Mutational analysis of a minibinder designed against a Calditrichota acylphosphatase

The chosen site on this acylphosphatase from Calditrichota posed a mixed chemical problem. Aromatic side chains, which favor burial, lay alongside arginines and glycine-containing loops, whose charges and backbone groups need polar partners once water is displaced. A binder had to accommodate both kinds of surface on one face.

Target sequence: MKKTLKIIVKGRVQGVGYRWFARQAARELGLTGYVRNLPDGNVEVLAQGEEAVLNQFIQELNRGPGFAYVVDMDIEELDIPSDKYRSFEIAF

Starting minibinder, 86 residues: MSVSEIFDRRMEQLERAVEENSDDFEELVAEFFEEFEELVDYAEYLLEREDEEAEELAEELEELLEEFFRKLMRLVRRYRRRRRRR

Co-folded model of the target and the binder:
């Protein structure tokens, strides 16, 4: 069953290639959605896909690229149609 | 200087830092990402224009960004292996 998760990634996650990392990881996993920088310094990720694949994605997001440092993630399941997004993109 | 030339020069600096096990590597990565993130923002701006010419430029820019990001991640992995850890 496909799910939609909204994930707020907290830490040193802007200016370190995190959005690009997240997009590449999501595309490799076949997930759809978006990633964007938030004004407060956090990163917002919305991802749609199978639960097991989303769990793998969360592990990748927690690792992050090279010098990113993830302190915490807030994860919320959303009631949004599973076909809302056709790809995974960086957004504003 | 073109985007490709700028990043090629950055990559050469980073490669030398890895080979020399230089303490400068982390600073060079930060400098790389300053330019990288600006271009990511620019590519997204171009895509918002809903203009065919802008979309083509954005696609070309994204291909370059992907190539350089991949190269950088390989160097970061190599750097971590070369640091003295047991």
């Amino acid at each position: 069953m496909k799910k939609t998760l909204k994930i707020i990634v907290k830490g040193r996650v802007q200016g370190v290639g995190y959005r690009w990392f997240a997009r590449q990881a999501a595309r490799e996993l076949g997930l759809t959605g978006y990633v964007r920088n938030l004004p407060d310094g956090n990163v917002e990720v919305l991802a749609q896909g199978e639960e097991a694949v989303l769990n793998q994605f969360i592990q990748e997001l927690n690792r992050g690229p090279g010098f990113a440092y993830v302190v915490d993630m807030d994860i919320e399941e959303l009631d949004i149609p599973s076909d809302k997004y056709r790809s995974f993109e960086i957004a504003f | 200087m073109s985007v490709s030339e700028i990043f090629d020069r950055r990559m050469e600096q980073l490669e030398r830092a890895v080979e020399e096990n230089s303490d400068d590597f982390e600073e060079l990565v930060a400098e790389f990402f300053e330019e990288f993130e600006e271009l990511v923002d620019y590519a997204e701006y171009l895509l918002e224009r809903e203009d065919e010419e802008a979309e083509e430029l954005a696609e070309e820019l994204e291909e370059l960004l992907e190539e350089f990001f991949r190269k950088l991640m390989r160097l970061v992995r190599r750097y971590r292996r070369r640091r003295r850890r047991r």

The binder met the target through its second and third helices. Each variant was compared with the parent sequence, meaning the best design up to that point. All structures were predicted, and every verdict on binding was inferred from them without any measurement.

1. V29F, in helix 2, came out behind in the prediction. The valine had rested against target F67, whereas the variant could not be placed on the target with confidence. A phenylalanine might have offered aromatic stacking, but its ring was probably too bulky for the space available.

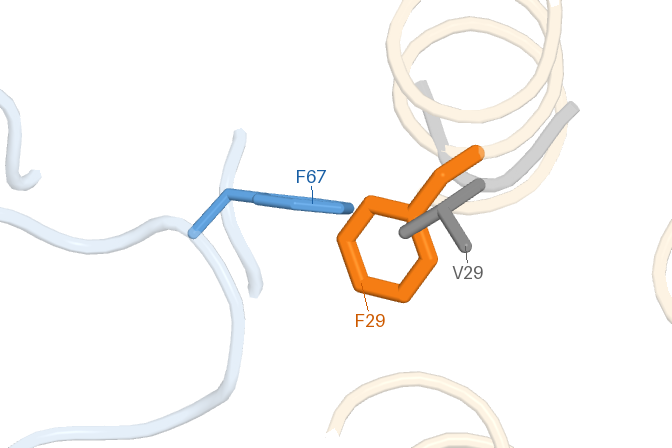
V29F beside target F67, with the old side chain gray, the new one orange and target residues blue. These views use one predicted model apiece and draw its polar contacts as dashes; some don't hold up in repeat predictions, and the text doesn't count them.

2. E37S, also in helix 2, gave a poorer predicted binder. The glutamate had touched target G15, hydrogen-bonded to the backbone of G17 and formed a salt bridge with R19. With serine, no reliable binding arrangement emerged, suggesting that a short, neutral hydroxyl could not replace a carboxylate here.

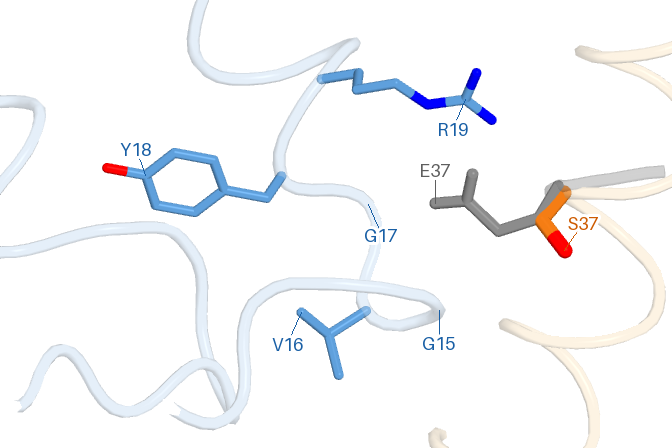
E37S superimposed on the parent's pose, with target residues G15 to R19.

3. With E37D the modelled interface improved, and the mutation was carried forward. In place of the glutamate's contacts, the aspartate made a hydrogen bond to the backbone of target G15. The gain came without the salt bridge to target R19, so the shorter carboxylate may simply have fitted the loop better. Together with the serine result, this suggested that both charge and reach mattered.

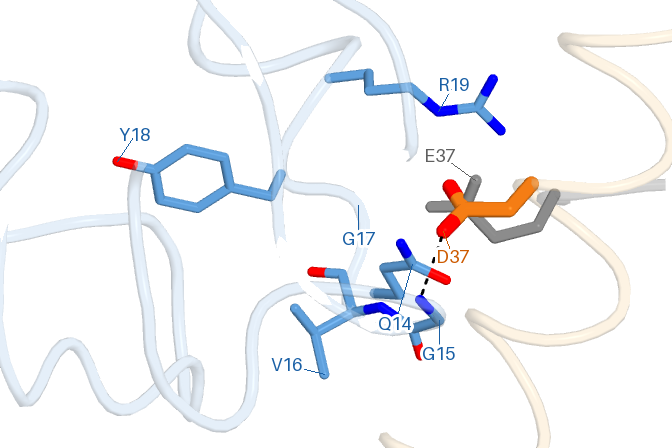
E37D with target residues Q14 to R19.

4. F33P, in helix 2, fell far behind in the prediction. The phenylalanine had covered target V16 and G17, and the proline variant had no dependable placement. Proline removes the aromatic surface and also disrupts helical hydrogen bonding, so either effect could have been responsible.

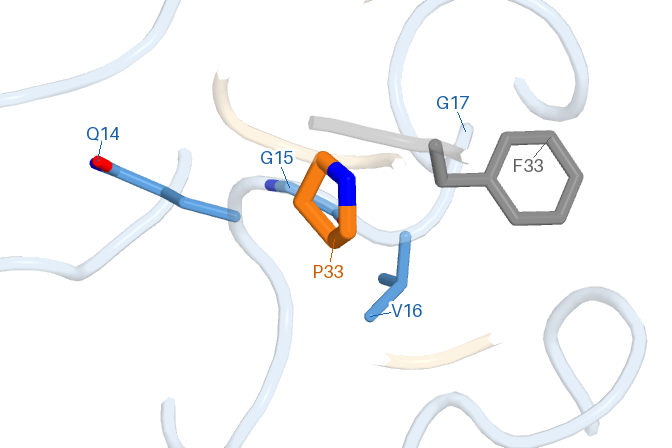
F33P overlaid on the parent's pose, with target residues Q14 to G17.

5. The modelled interface deteriorated sharply with F36E. This helix 2 phenylalanine had lain against target W20, and its replacement left the binding mode uncertain. A carboxylate is costly to strip of water and was presumably a poor partner for the largely nonpolar indole ring.

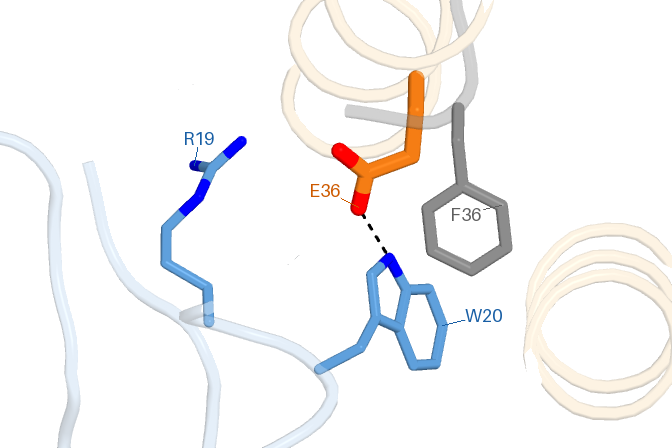
F36E with target R19 and W20.

6. V29I left the prediction essentially unchanged, and the parent sequence was kept. Like valine, isoleucine contacted target F67, while binder D37 gained a hydrogen bond to the backbone of target G17 with no net benefit. Position 29 thus seemed to accept a slightly larger branched side chain, though not the earlier aromatic ring.

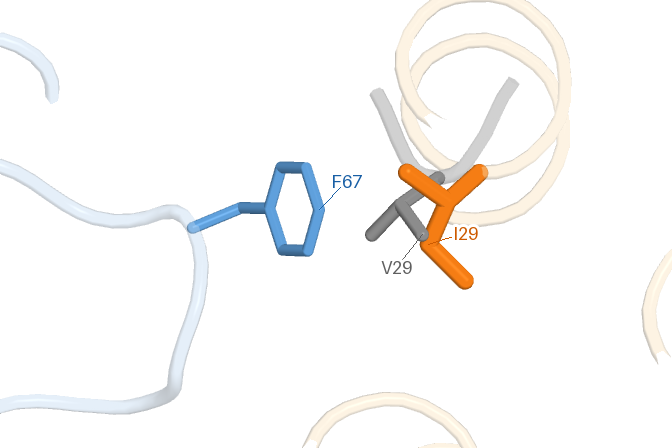
V29I beside target F67.

7. M73G, in helix 3, produced a much poorer predicted binder. In the parent sequence the methionine only grazed target G66, yet the glycine variant lacked a credible pose. So light a contact did not explain the loss. Glycine may have destabilized the helix or left a gap in the surrounding packing.

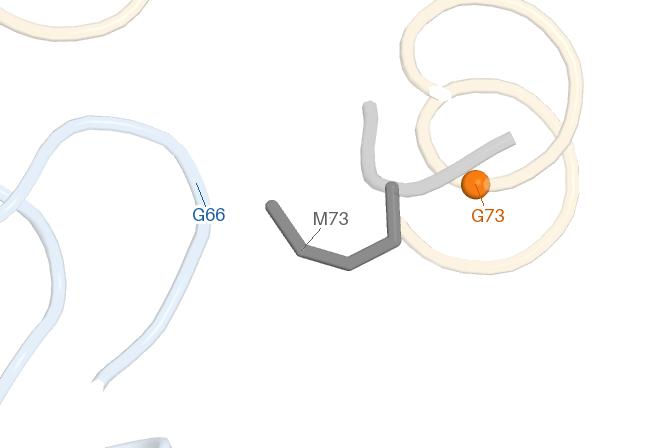
M73G superimposed on the parent's pose, with target G66.

8. F69M, also in helix 3, came out well behind in the prediction. The phenylalanine had nestled against target W20 and F21, and with methionine the complex was no longer confidently modelled. Since methionine is also hydrophobic, this aromatic patch appeared to need the flat, rigid shape of a ring.

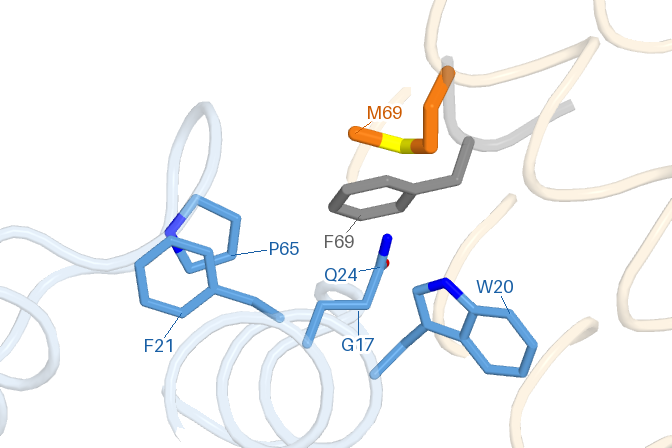
F69M overlaid on the parent's pose, with target G17, W20, F21, Q24 and P65.

9. F36L caused the modelled interface to deteriorate severely. The contact between phenylalanine and target W20 gave way to an unreliable pose, as it had with glutamate. Because leucine is uncharged, buried charge could not account for both results. Loss of the broad aromatic face was the likelier common cause.

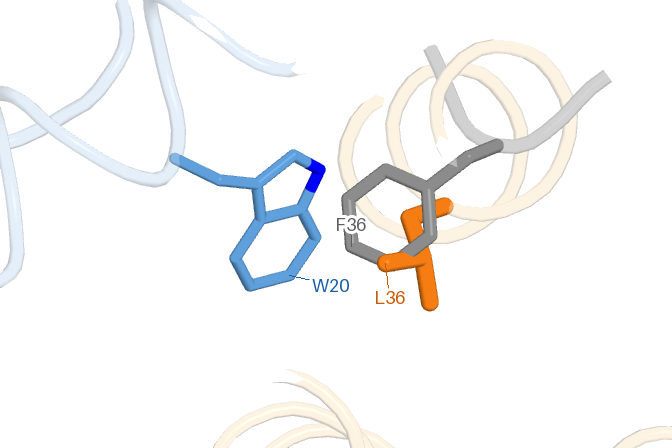
F36L beside target W20.

10. Y45R, in helix 2, came out far ahead in the prediction and joined E37D in the parent sequence. The tyrosine had only brushed target F92, whereas arginine lay firmly against it, plausibly because its long chain and flat, cationic end suit an aromatic ring. Elsewhere, binder E26 gained a salt bridge with target R12, binder D37 gained one with target R19, and binder F33 reached target G15. The benefit may therefore have reflected better seating of the whole helix.

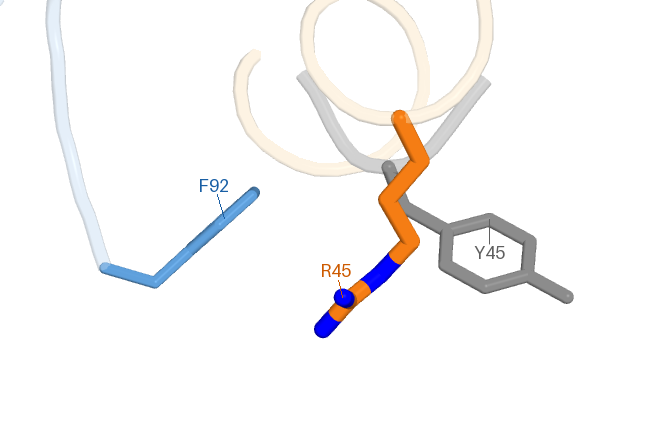
Y45R beside target F92.

11. S22K, in a binder loop, made for a poorer predicted binder. Neither serine nor lysine kept a persistent contact with the target, so the contacts offered no explanation. An effect on the loop leading into helix 2 was one possibility.

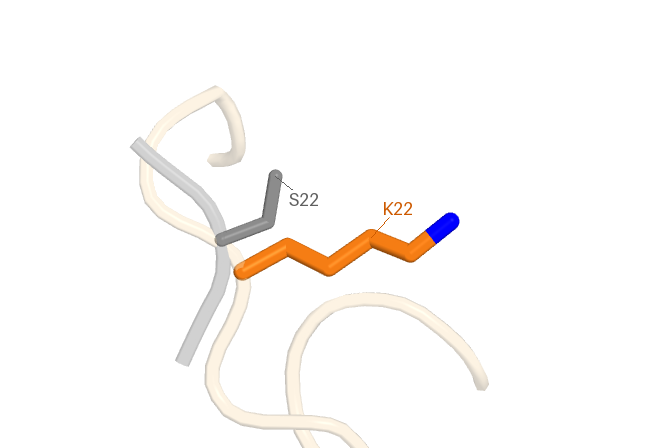
S22K, with no target residue near enough to be drawn.

12. F7L, in helix 1, came out about level in the prediction and was not retained. Neither residue engaged the target consistently. Leucine presumably served about as well as phenylalanine within the binder's own fold.

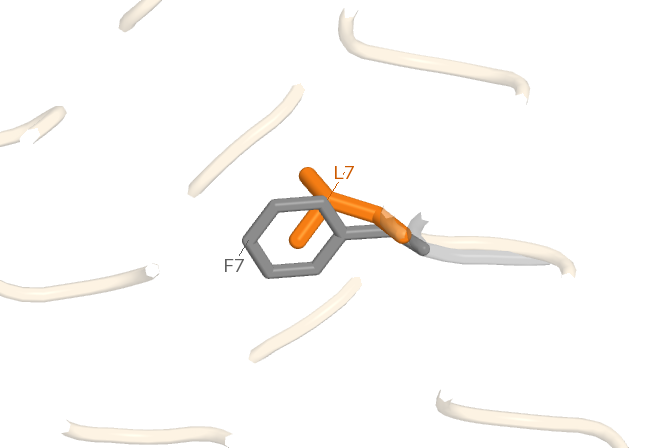
F7L, with no target residue within drawing range.

13. The modelled interface was likewise little changed by S4E, and the parent sequence stood. This helix 1 position had no lasting target contact before or after mutation, which probably explained why the added charge mattered so little.

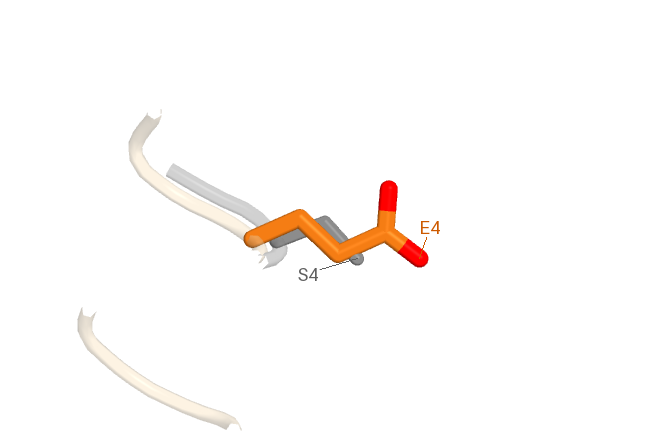
S4E, with no target residue close enough to show.

14. L65E, in helix 3, was a far poorer predicted binder. The leucine had leaned on target W20, and the glutamate variant yielded no trustworthy pose. Although target R23 lay nearby, any attraction to it was apparently outweighed by the loss of nonpolar cover for the tryptophan.

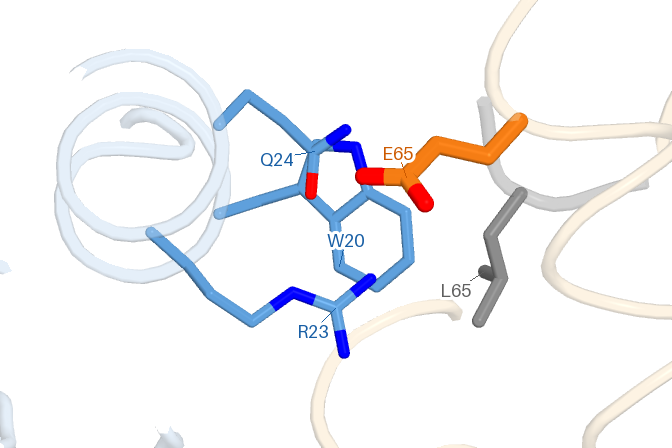
L65E superimposed on the parent's pose, with target W20, R23 and Q24.

15. With L47R, in helix 2, the modelled interface improved, and the mutation entered the parent sequence. The leucine had made no regular target contact, while the arginine sat close to target R23, a like charge that would ordinarily repel it. The contacts therefore did not explain the gain. Longer-range attraction to target E89 or to the binder's own acidic residues was conceivable but unproven.

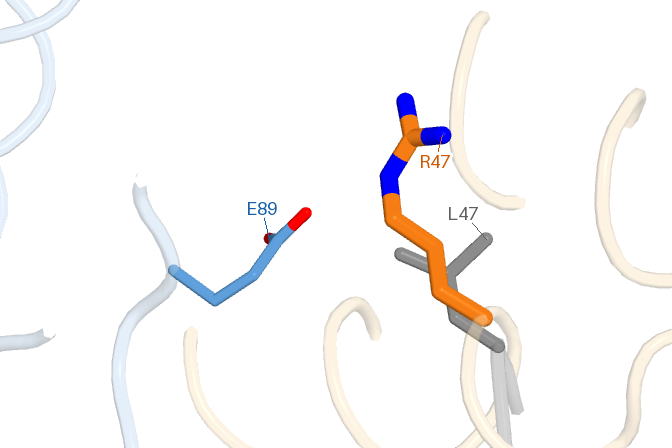
L47R with target E89.

16. E48Q, in helix 2, came out neither ahead nor behind in the prediction and was not adopted. The glutamate had skimmed target F92, and glutamine made fuller contact with it. Removing the charge may have eased the approach to the ring, but the added contact brought no evident advantage.

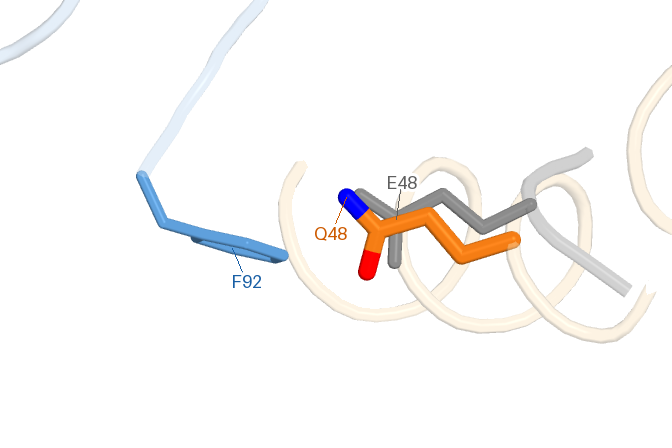
E48Q beside target F92.

The best design overall carried E37D/Y45R/L47R. It came out far ahead of the starting design in the prediction, and its interface was modelled with confidence.

Final sequence: MSVSEIFDRRMEQLERAVEENSDDFEELVAEFFEEFDELVDYAERLREREDEEAEELAEELEELLEEFFRKLMRLVRRYRRRRRRR

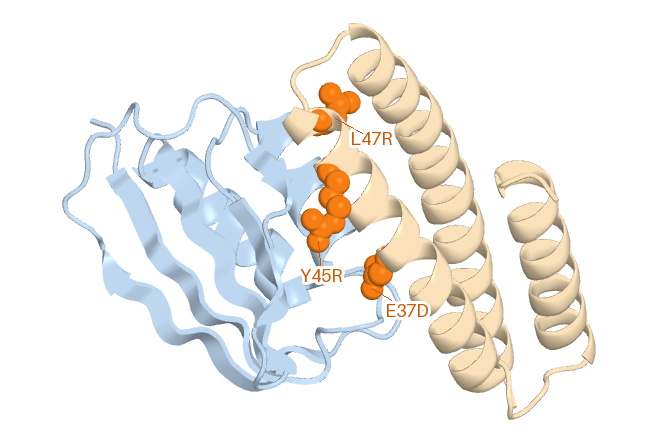
The final complex, with the target pale blue, the binder pale orange and the side chains that differ from the start shown as orange spheres.

Taken together, the predictions favored close nonpolar packing around target W20. This called for an aromatic ring at binder positions 36 and 69, where even hydrophobic substitutes fared badly, and for a nonpolar residue such as leucine at 65. Binder F33 covered the target's G15–G17 loop and M73 lay against target P65 and G66, although these positions were tested only with residues that disrupt helices. Target F67 was best met by valine or isoleucine at binder position 29.

Among polar residues, the predictions favored aspartate at binder position 37, facing the same loop and target R19, and arginine at 45, against target F92. Arginine at 47 was also preferred, for unclear reasons. In the final model, binder E26 paired with target R12, binder D41 with target R19, and binder E44 and E62 with target R23, but none of these was tested by mutation. The changes to avoid were acidic residues in the packing around target W20, loss of the rings at binder positions 36 and 69, a bulky ring at 29, serine at 37, lysine at 22, and proline or glycine within the contacting helices.